# Mutations in an antibody Fv directed at a Micromonospora DUF2795 domain-containing protein

The target is a DUF2795 domain-containing protein from Micromonospora: MATLVRQATPTSAHPPPTRAEKTLMTVTRTELAVHVEAAFTTGPATRDRILAHAAGSHARPEIIAVLQALPDKPYPTIRNLWYELGHVPIGS

The starting Fv, numbered sequentially along each chain: VH: EVKLEESGGGLVQPGGSMKLSCATSGFNFNDYAMDWVRQSPEKGLEWVAEIEPKKISEATYYAESVKGRFTISRDDSKRRVYLQMNTLRAEDTGIYYCTGFDMNEFMIAYWGQGTLVTVSA VL: DVVMTQTPLSLPVSLGNQASISCRSSQSVQTSGGDYMLHWYLQKPGQSPKLLIYKASNRYSGVPDRFSGSGSGTDFTLKISRVEAEDLGVYFCSQSYQYPITFGSGTKLEIK

Computed backbone of the complex, before any changes:
């Protein structure tokens, strides 16, 4: 109980995520591309087709959540996907 | 200081082949898509080809006028980009610029000085 | 293909005066996030093009504040508030919204 004061860190009432937890939660375009690039090999892809490819390649839930938030429209190329995901870091 | 330096241009007869090279420095090459853009008096600035960063997809895209004849490639370890041009035509004549496409702001950010390609009998 | 139409093709101007260049796209170049994928380049005599303005209104690093970009829909404008000799050359608009990337035919800014 007295140790709960240590939880009043500058970032939150909770301890900040560990480096491993932060890495697990961080989605990058490098990781996204691994799961979705095949959806574009035959041309434009819909959100549902992109999701189907990600699910079929066993994408972790954080990847699926990012893709589920995409506007429901056709994506002519993977670059059009990146326009919607400009807030997602490129990755290493 | 960002540098893009093209080489390999020159005079070539129709039906011939030529390979352009571009040496780059001063920016994070591995995060950039790389594009070739050409310039001629008849058509102005004309995008030719793009290759995405290897760490994303290395996908390639071509202008319809060059598809099947031109091949863009990159060597990320050397920070170089190439354009193999086959079955050259008179309308391929122009100044060829190596360019860096910013994958965060989605625009051509950097241009080389260009290399002249002349396709003439 | 997205056709980029620039007017005027030639713009004689006196030093110190304002210049205004128009660019129209044949279709929308706006992302769902609201960004206009419309950019301006300057090619000075004997040089390659260099980026001036990106996403319609953002000045690239090192570009003087006398350059400003604006527009919405399919109509975009580049303004130079007080033309200097270093501003002379050919201005191109370009869209990167979809393949192929396309350019306007250019506007040559020259001394009157």
């Amino acid at each position: 109980m007295a140790t709960l004061v240590r939880q009043a860190t500058p970032t939150s009432a909770h301890p900040p995520p560990t480096r491993a937890e932060k890495t697990l939660m961080t989605v990058t375009r490098t990781e996204l591309a691994v799961h979705v690039e095949a959806a574009f090999t035959t041309g434009p892809a819909t959100r549902d087709r992109i999701l189907a490819h990600a699910a079929g390649s066993h994408a972790r839930p954080e990847i699926i959540a990012v893709l589920q938030a995409l506007p429901d429209k056709p994506y002519p190329t993977i670059r059009n996907l990146w326009y919607e995901l400009g807030h997602v870091p490129i990755g290493s | 200081e960002v540098k893009l330096e093209e080489s390999g241009g020159g005079l070539v007869q129709p039906g011939g082949s030529m390979k352009l090279s571009c040496a780059t420095s001063g920016f994070n090459f591995n995060d950039y898509a790389m594009d070739w853009v050409r310039q001629s008096p008849e058509k102005g600035l004309e995008w030719v080809a793009e290759i995405e960063p290897k760490k994303i997809s290395e996908a390639t895209y071509y202008a319809e006028s060059v598809k099947g004849r031109f091949t863009i490639s990159r060597d990320d370890s050397k920070r170089r980009v190439y354009l193999q041009m086959n079955t050259l035509r008179a309308e391929d004549t122009g100044i060829y610029y190596c360019t860096g496409f910013d994958m965060n702001e989605f625009m051509i950010a950097y241009w080389g000085q260009g290399t002249l390609v002349t396709v003439s009998a | 293909d997205v056709v980029m139409t620039q007017t005027p093709l030639s713009l004689p101007v006196s030093l110190g005066n304002q210049a205004s260049i128009s660019c129209r796209s044949s279709q929308s170049v706006q992302t769902s996030g609201g960004d206009y994928m419309l950019h301006w380049y300057l090619q000075k005599p004997g040089q390659s093009p260099k980026l001036l303005i990106y996403k319609a209104s953002n000045r690239y690093s090192g570009v003087p504040d006398r350059f400003s970009g604006s527009g919405s829909g399919t109509d975009f404008t580049l303004k130079i508030s007080r033309v200097e000799a270093e501003d002379l050359g050919v201005y191109f608009c370009s869209q990167s919204y979809q393949y192929p990337i396309t350019f306007g035919s250019g506007t040559k800014l020259e001394i009157k």

All structures and binding outcomes described here are computed rather than measured.

## Light-chain Y99Q

Carrying Y99Q, the binder is predicted to interact more weakly with the target than the incumbent, the starting Fv. This CDR-L3 tyrosine rests against target T77 and R79, whereas glutamine only grazes R79. The ring probably supplies a packing surface that a slender amide cannot replace.

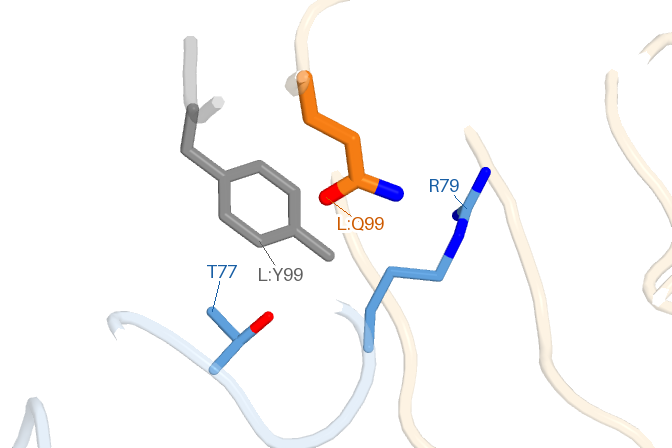
Light-chain Y99Q beside target T77 and R79, with the old side chain gray, the new orange and target residues blue. Each close-up shows one of several predicted models, with close polar atoms joined by dashes; the discussion ignores those that don't recur across predictions.

## Heavy-chain M103W

For M103W, predicted affinity is far lower than the incumbent's. This CDR-H3 position keeps its backbone hydrogen bond to target R29 and adds packing against W82 and I90, while heavy-chain Y61 leaves target T77. The contacts do not readily explain so large a decline.

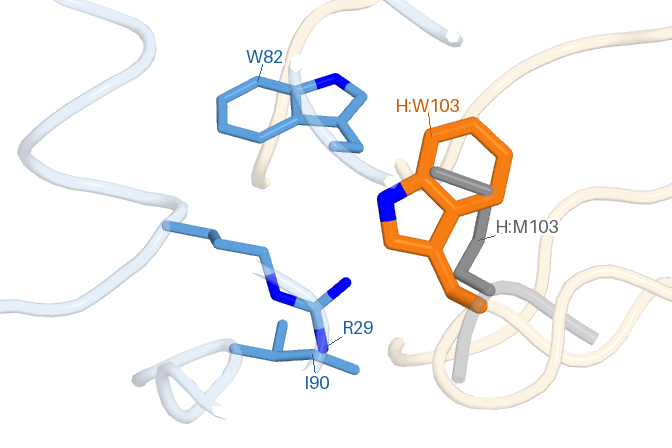
Heavy-chain M103W with target R29, W82 and I90.

## Heavy-chain E52D and F106Y, light-chain S32T and Y97K

This candidate's predicted affinity sinks far below the incumbent's. Heavy-chain Y106 gains hydrogen bonds to target R29 and W82 but leaves R79. Light-chain K97 loses its backbone bond to target Y83, from which light-chain T31 and M37 also withdraw. Uncovering that aromatic side chain may outweigh the new bonds.

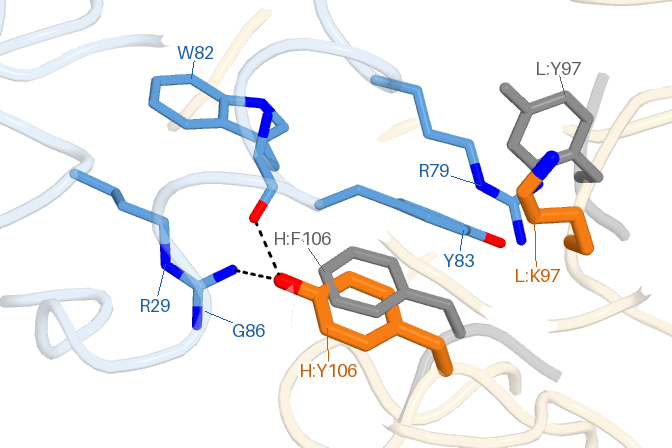
Heavy-chain F106Y and light-chain Y97K with target R29, R79, W82 and Y83.

## Heavy-chain F106Y, light-chain S96Y

With F106Y and S96Y in place, the modelled binder greatly underperforms the incumbent. Heavy-chain Y106 again bonds to target R29, but abandons the packing against R79, W82 and Y83. Light-chain Y96 loses its backbone bond to target R79. Two enlarged side chains may crowd this patch.

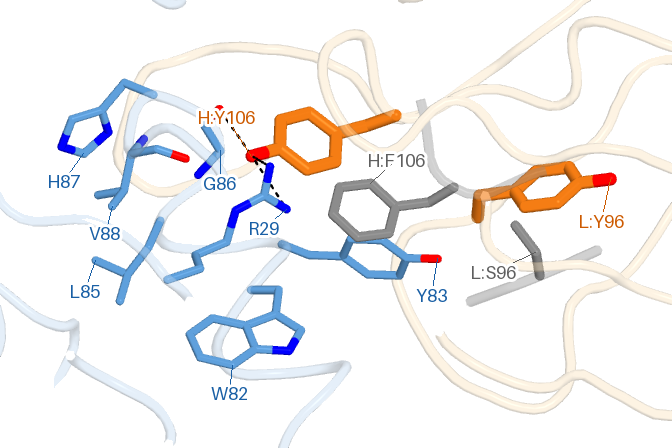
Heavy-chain F106Y and light-chain S96Y with target R29, W82, Y83 and G86.

## Heavy-chain E52P, S57M and F106L, light-chain S96G

This candidate is computed to be a worse binder than the incumbent. Heavy-chain M57 reaches target I78, R79 and W82, but heavy-chain L106 retains only Y83, and light-chain G96 loses the backbone bond to R79. The new CDR-H2 packing apparently fails to offset these losses.

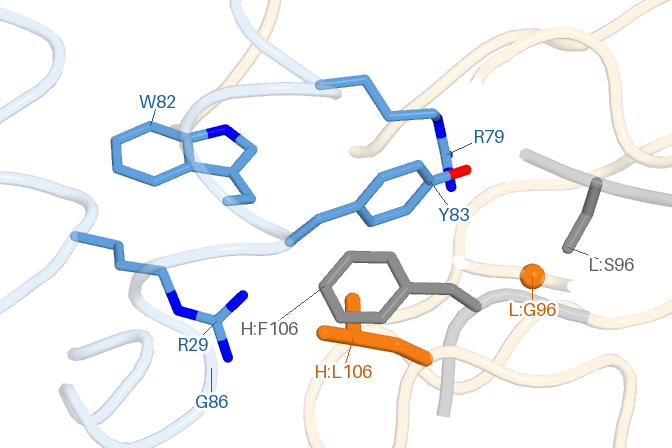
Heavy-chain F106L and light-chain S96G with target R79, W82 and Y83.

## Heavy-chain E50I, F101L and F106L, light-chain T31S

With these mutations, predicted affinity decreases sharply relative to the incumbent. No reliable binding geometry emerges, so new contacts cannot be assigned. The heavy-chain mutations remove a salt bridge and two aromatic rings from target R79, plausibly depriving it of both charge pairing and cover.

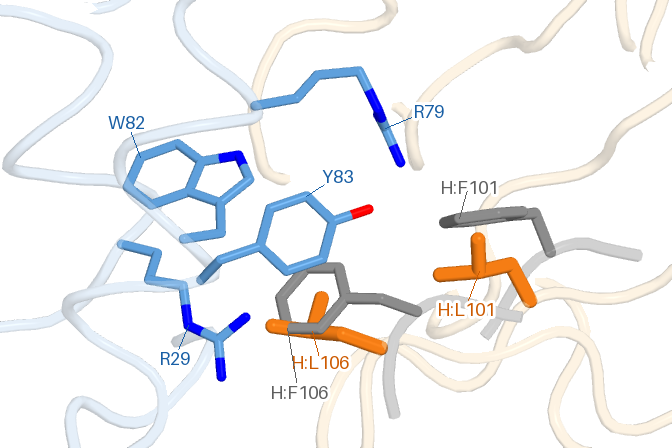
Heavy-chain F106L and F101L with target R79, W82 and Y83.

## Heavy-chain S57Q, light-chain S32G, S96V and Y97F

Carrying these mutations, the binder forms a stronger predicted interaction than the incumbent and replaces it. In CDR-H2, the longer Q57 packs against target A33 and E37, which serine scarcely reached. Light-chain F97 lies against target Y83 and bonds through its backbone to N80, while light-chain G32 and V96 make backbone bonds to E84 and Y83, respectively. Heavy-chain E52 also gains a salt bridge to target R79. No single mutation can be credited.

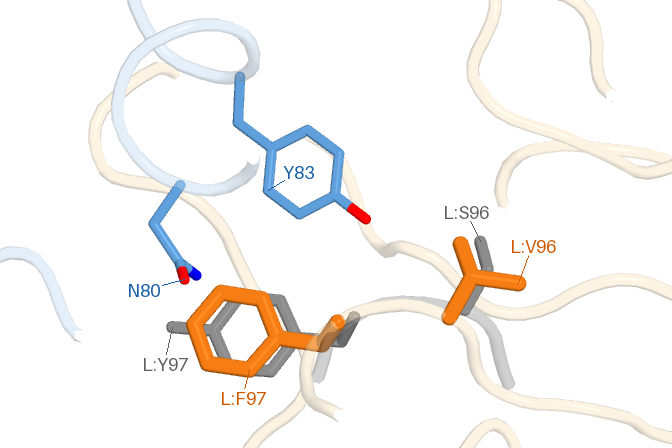
Light-chain Y97F and S96V with target N80 and Y83.

## Heavy-chain K55N and F101M, light-chain T31R and G33A

Here, computed affinity is much lower than the incumbent's. Heavy-chain N55 lacks the lysine's contacts with target I90 and G91, and light-chain A33 loses the backbone bond to E84. Heavy-chain M101 only brushes target R79, and the heavy-chain E52 salt bridge disappears, suggesting that a less enclosed arginine contributes.

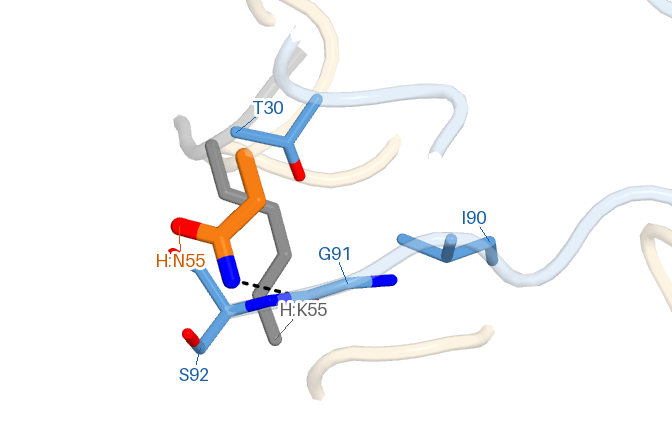
Heavy-chain K55N with target T30, I90, G91 and S92.

## Light-chain G33I

The G33I candidate's predicted affinity rises above the incumbent's, and the mutation is carried forward. This CDR-L1 position keeps its backbone bond to target E84, while heavy-chain F106 loses contact with target G86. These contacts leave the gain unexplained, although a branched residue might steady the loop.

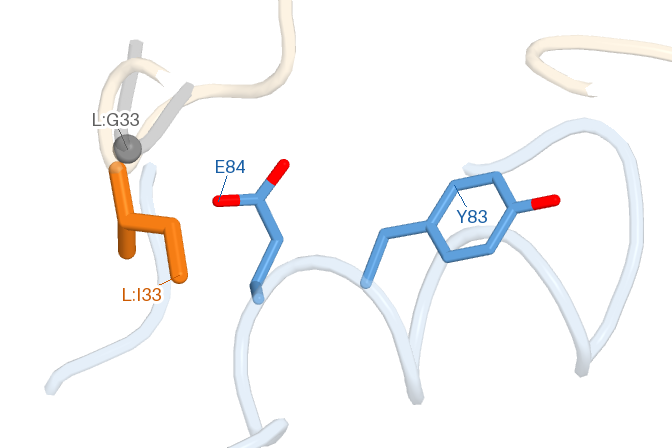
Light-chain G33I with target Y83 and E84.

## Light-chain T31A, G32N, F97L and Y99N

With these mutations in place, the modelled binder underperforms the incumbent. Light-chain A31 and N32 release target Y83 and E84, and light-chain L97 loses the backbone bond to N80. Light-chain N99 hydrogen-bonds to target R79 but lacks the tyrosine's packing, consistent with a preference for a ring there.

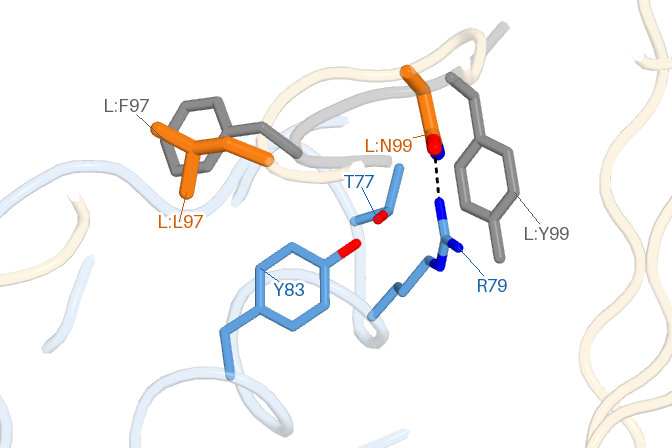
Light-chain Y99N and F97L with target T77, R79 and Y83.

## Heavy-chain M107A, light-chain Q98L

The M107A and Q98L candidate is predicted to be a better binder than the incumbent and succeeds it. Neither original residue contacts the target consistently. Light-chain L98 now meets target P76, a nonpolar ring suited to leucine. Heavy-chain A107 makes no stable contact, but neighbouring F106 trades target R79 for G86, so either mutation could contribute.

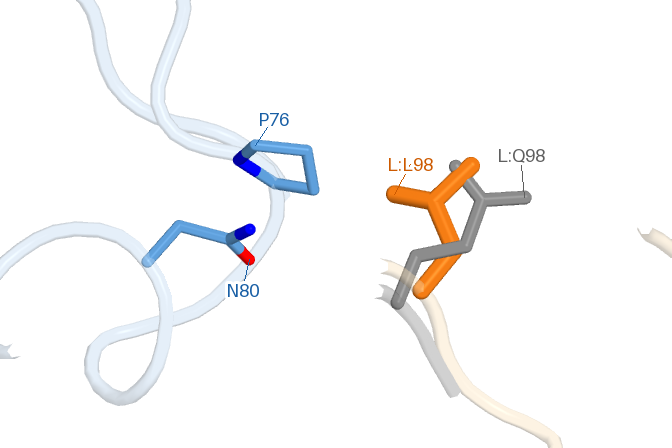
Light-chain Q98L with target P76 and N80.

## Heavy-chain K55N and N104W, light-chain G32H and Y99Q

For this candidate, modelled affinity decreases greatly relative to the incumbent. Heavy-chain W104 exchanges a hydrogen bond to target R29 for packing against P89 and I90, while heavy-chain N55 leaves I90. Light-chain Q99 again forfeits the tyrosine's packing, a likely contributor given its effect alone.

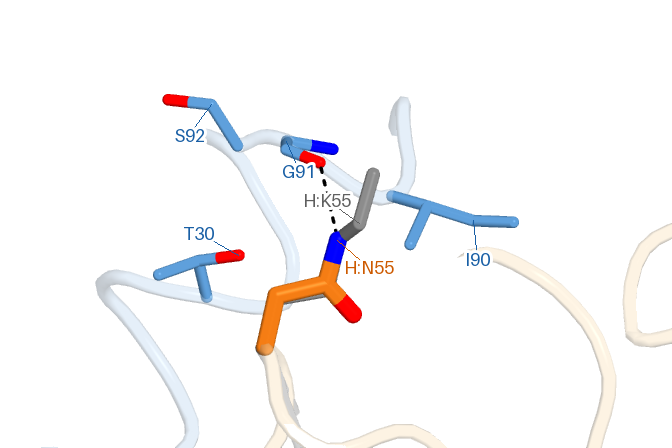
Heavy-chain K55N with target T30, I90, G91 and S92, the old binder overlaid on the new pose.

## Heavy-chain N104L, light-chain T31F

Carrying N104L and T31F, the binder forms a far weaker predicted interaction than the incumbent. Light-chain F31 spreads across target K73, Y75, N80, Y83 and E84, but light-chain G32 and I33 lose their backbone bonds to E84. Heavy-chain L104 cannot reproduce asparagine's bond to target R29. Added nonpolar contact seems a poor substitute for these polar anchors.

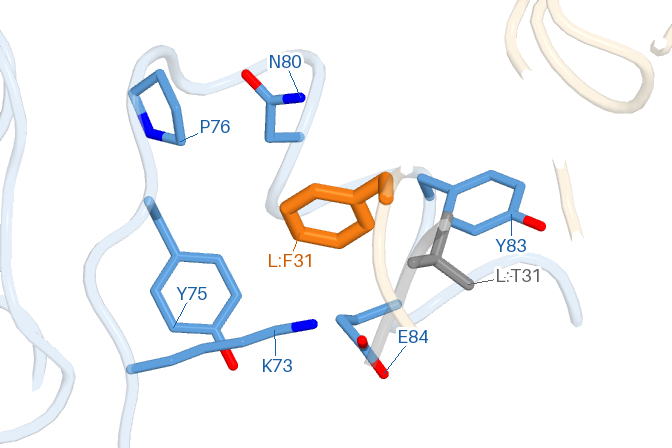
Light-chain T31F with target K73, Y75, N80, Y83 and E84.

## Heavy-chain E52V, F101L and F106P, light-chain L98P

Predicted affinity for this candidate is far lower than the incumbent's. The binder shifts on the target. Heavy-chain V52 cannot form the salt bridge to target R79, heavy-chain L101 scarcely reaches that arginine, and heavy-chain P106 retains only Y83. Light-chain P98 also releases target P76, so the damage is probably distributed.

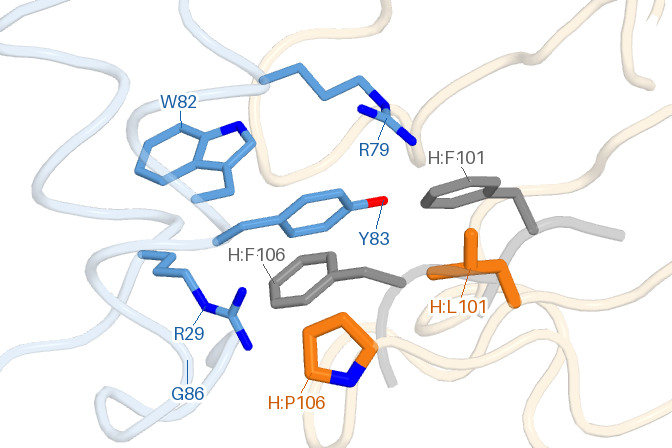
Heavy-chain F106P and F101L with target R79, W82 and Y83.

## Heavy-chain D31L, light-chain L98N

The D31L and L98N candidate's computed affinity sinks below the incumbent's. In CDR-H1, leucine only skims target I90, against which aspartate packed, and heavy-chain K55 loses I90 and G91. The polar light-chain N98 gives up target P76, in keeping with a nonpolar preference there.

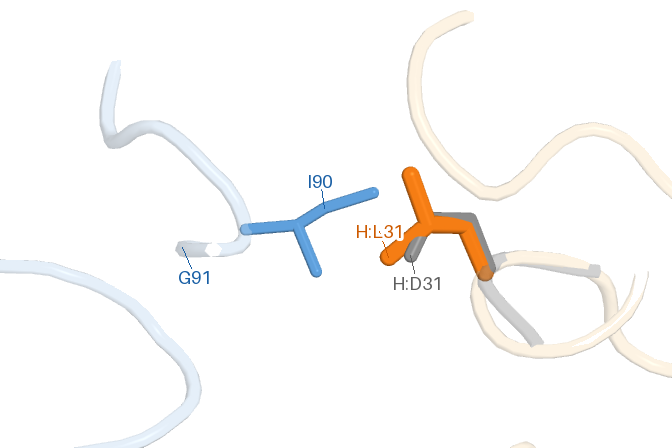
Heavy-chain D31L with target I90 and G91, the old binder overlaid on the new pose.

## Heavy-chain Q57E and F106N, light-chain T31Y and I33E

With these mutations in place, the binder is expected to fall well short of the incumbent. Heavy-chain E57 keeps its packing but brings a negative charge close to target E37. Light-chain E33 leaves target E84, possibly through similar repulsion, and heavy-chain N106 loses the ring's contact with W82 and G86.

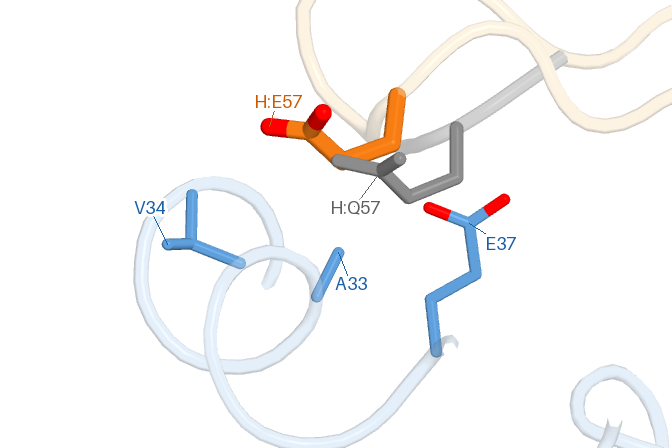
Heavy-chain Q57E with target A33, V34 and E37.

## Heavy-chain A33L, light-chain G32D, F97L and Y99D

This candidate is predicted to be a much worse binder than the incumbent. Light-chain D32 and D99 form salt bridges to target K73 and R79, respectively, and heavy-chain L33 packs against R79. However, D32 sits near the like-charged target E84, the light-chain Y99 packing is gone, and heavy-chain E52 loses its salt bridge. These costs apparently dominate.

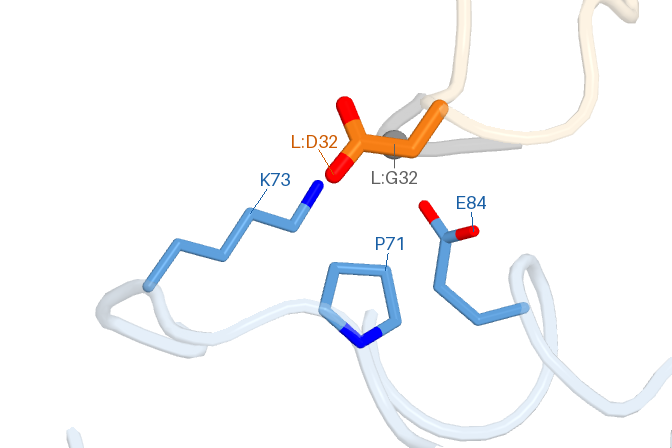
Light-chain G32D with target P71, K73 and E84.

## Heavy-chain E52Q and F101P

With E52Q and F101P, predicted affinity decreases steeply relative to the incumbent. The complex is too uncertain for its contacts to be read. Both original residues engage target R79, so losing a charge and a ring there is a plausible cause, though proline may also distort CDR-H3.

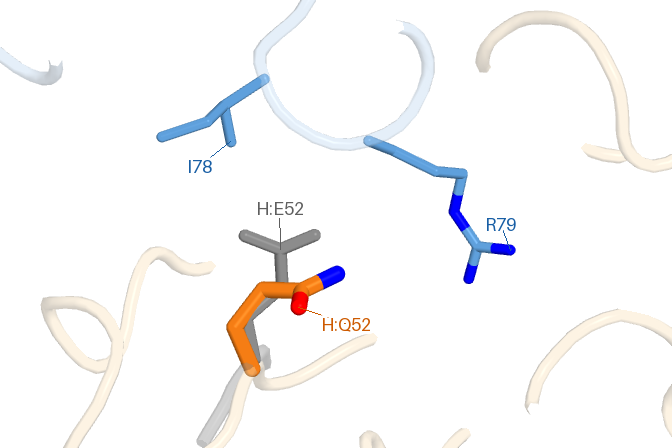
Heavy-chain E52Q with target I78 and R79.

## The final design and the target's preferences

The best design carries heavy-chain S57Q and M107A with light-chain S32G, G33I, S96V, Y97F and Q98L. It is predicted to bind far better than the starting Fv, through a confidently modelled interface.

Its sequence is: VH: EVKLEESGGGLVQPGGSMKLSCATSGFNFNDYAMDWVRQSPEKGLEWVAEIEPKKIQEATYYAESVKGRFTISRDDSKRRVYLQMNTLRAEDTGIYYCTGFDMNEFAIAYWGQGTLVTVSA VL: DVVMTQTPLSLPVSLGNQASISCRSSQSVQTGIGDYMLHWYLQKPGQSPKLLIYKASNRYSGVPDRFSGSGSGTDFTLKISRVEAEDLGVYFCSQVFLYPITFGSGTKLEIK

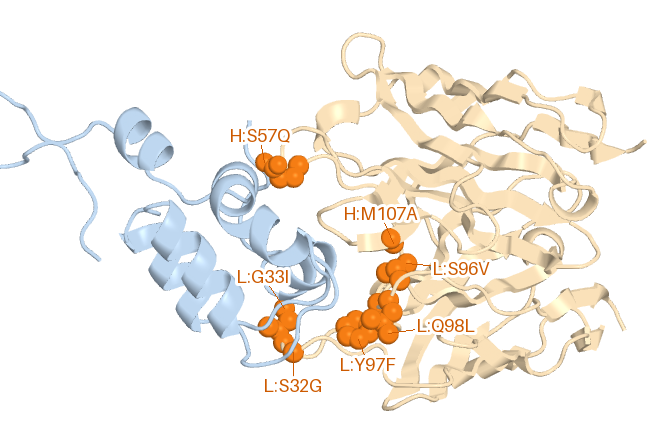
The final complex, with the target pale blue, the binder pale orange and side chains that differ from the start as orange spheres.

The predictions favor surrounding target R79 with acids (heavy-chain E50 and E52) and aromatic rings (heavy-chain F101 and light-chain Y99). Target W82 and Y83 suit nonpolar cover from heavy-chain I56 and F106 and light-chain M37 and F97, with a compact light-chain T31 alongside. Light-chain G32, I33, V96 and F97 supply backbone bonds to target E84, Y83 and N80.

Elsewhere, the models favor a hydrogen-bonding heavy-chain N104 at target R29, the long heavy-chain K55 reaching target T30 and I90 to S92, a neutral heavy-chain Q57 beside target E37, and a nonpolar light-chain L98 on target P76.

They disfavor glutamine at light-chain 99 and tryptophan at heavy-chain 103, each tested alone. Less certainly, because the mutations came in groups, they argue against acids near target E37 or E84, replacing heavy-chain F106, and removing the charges or rings around target R79.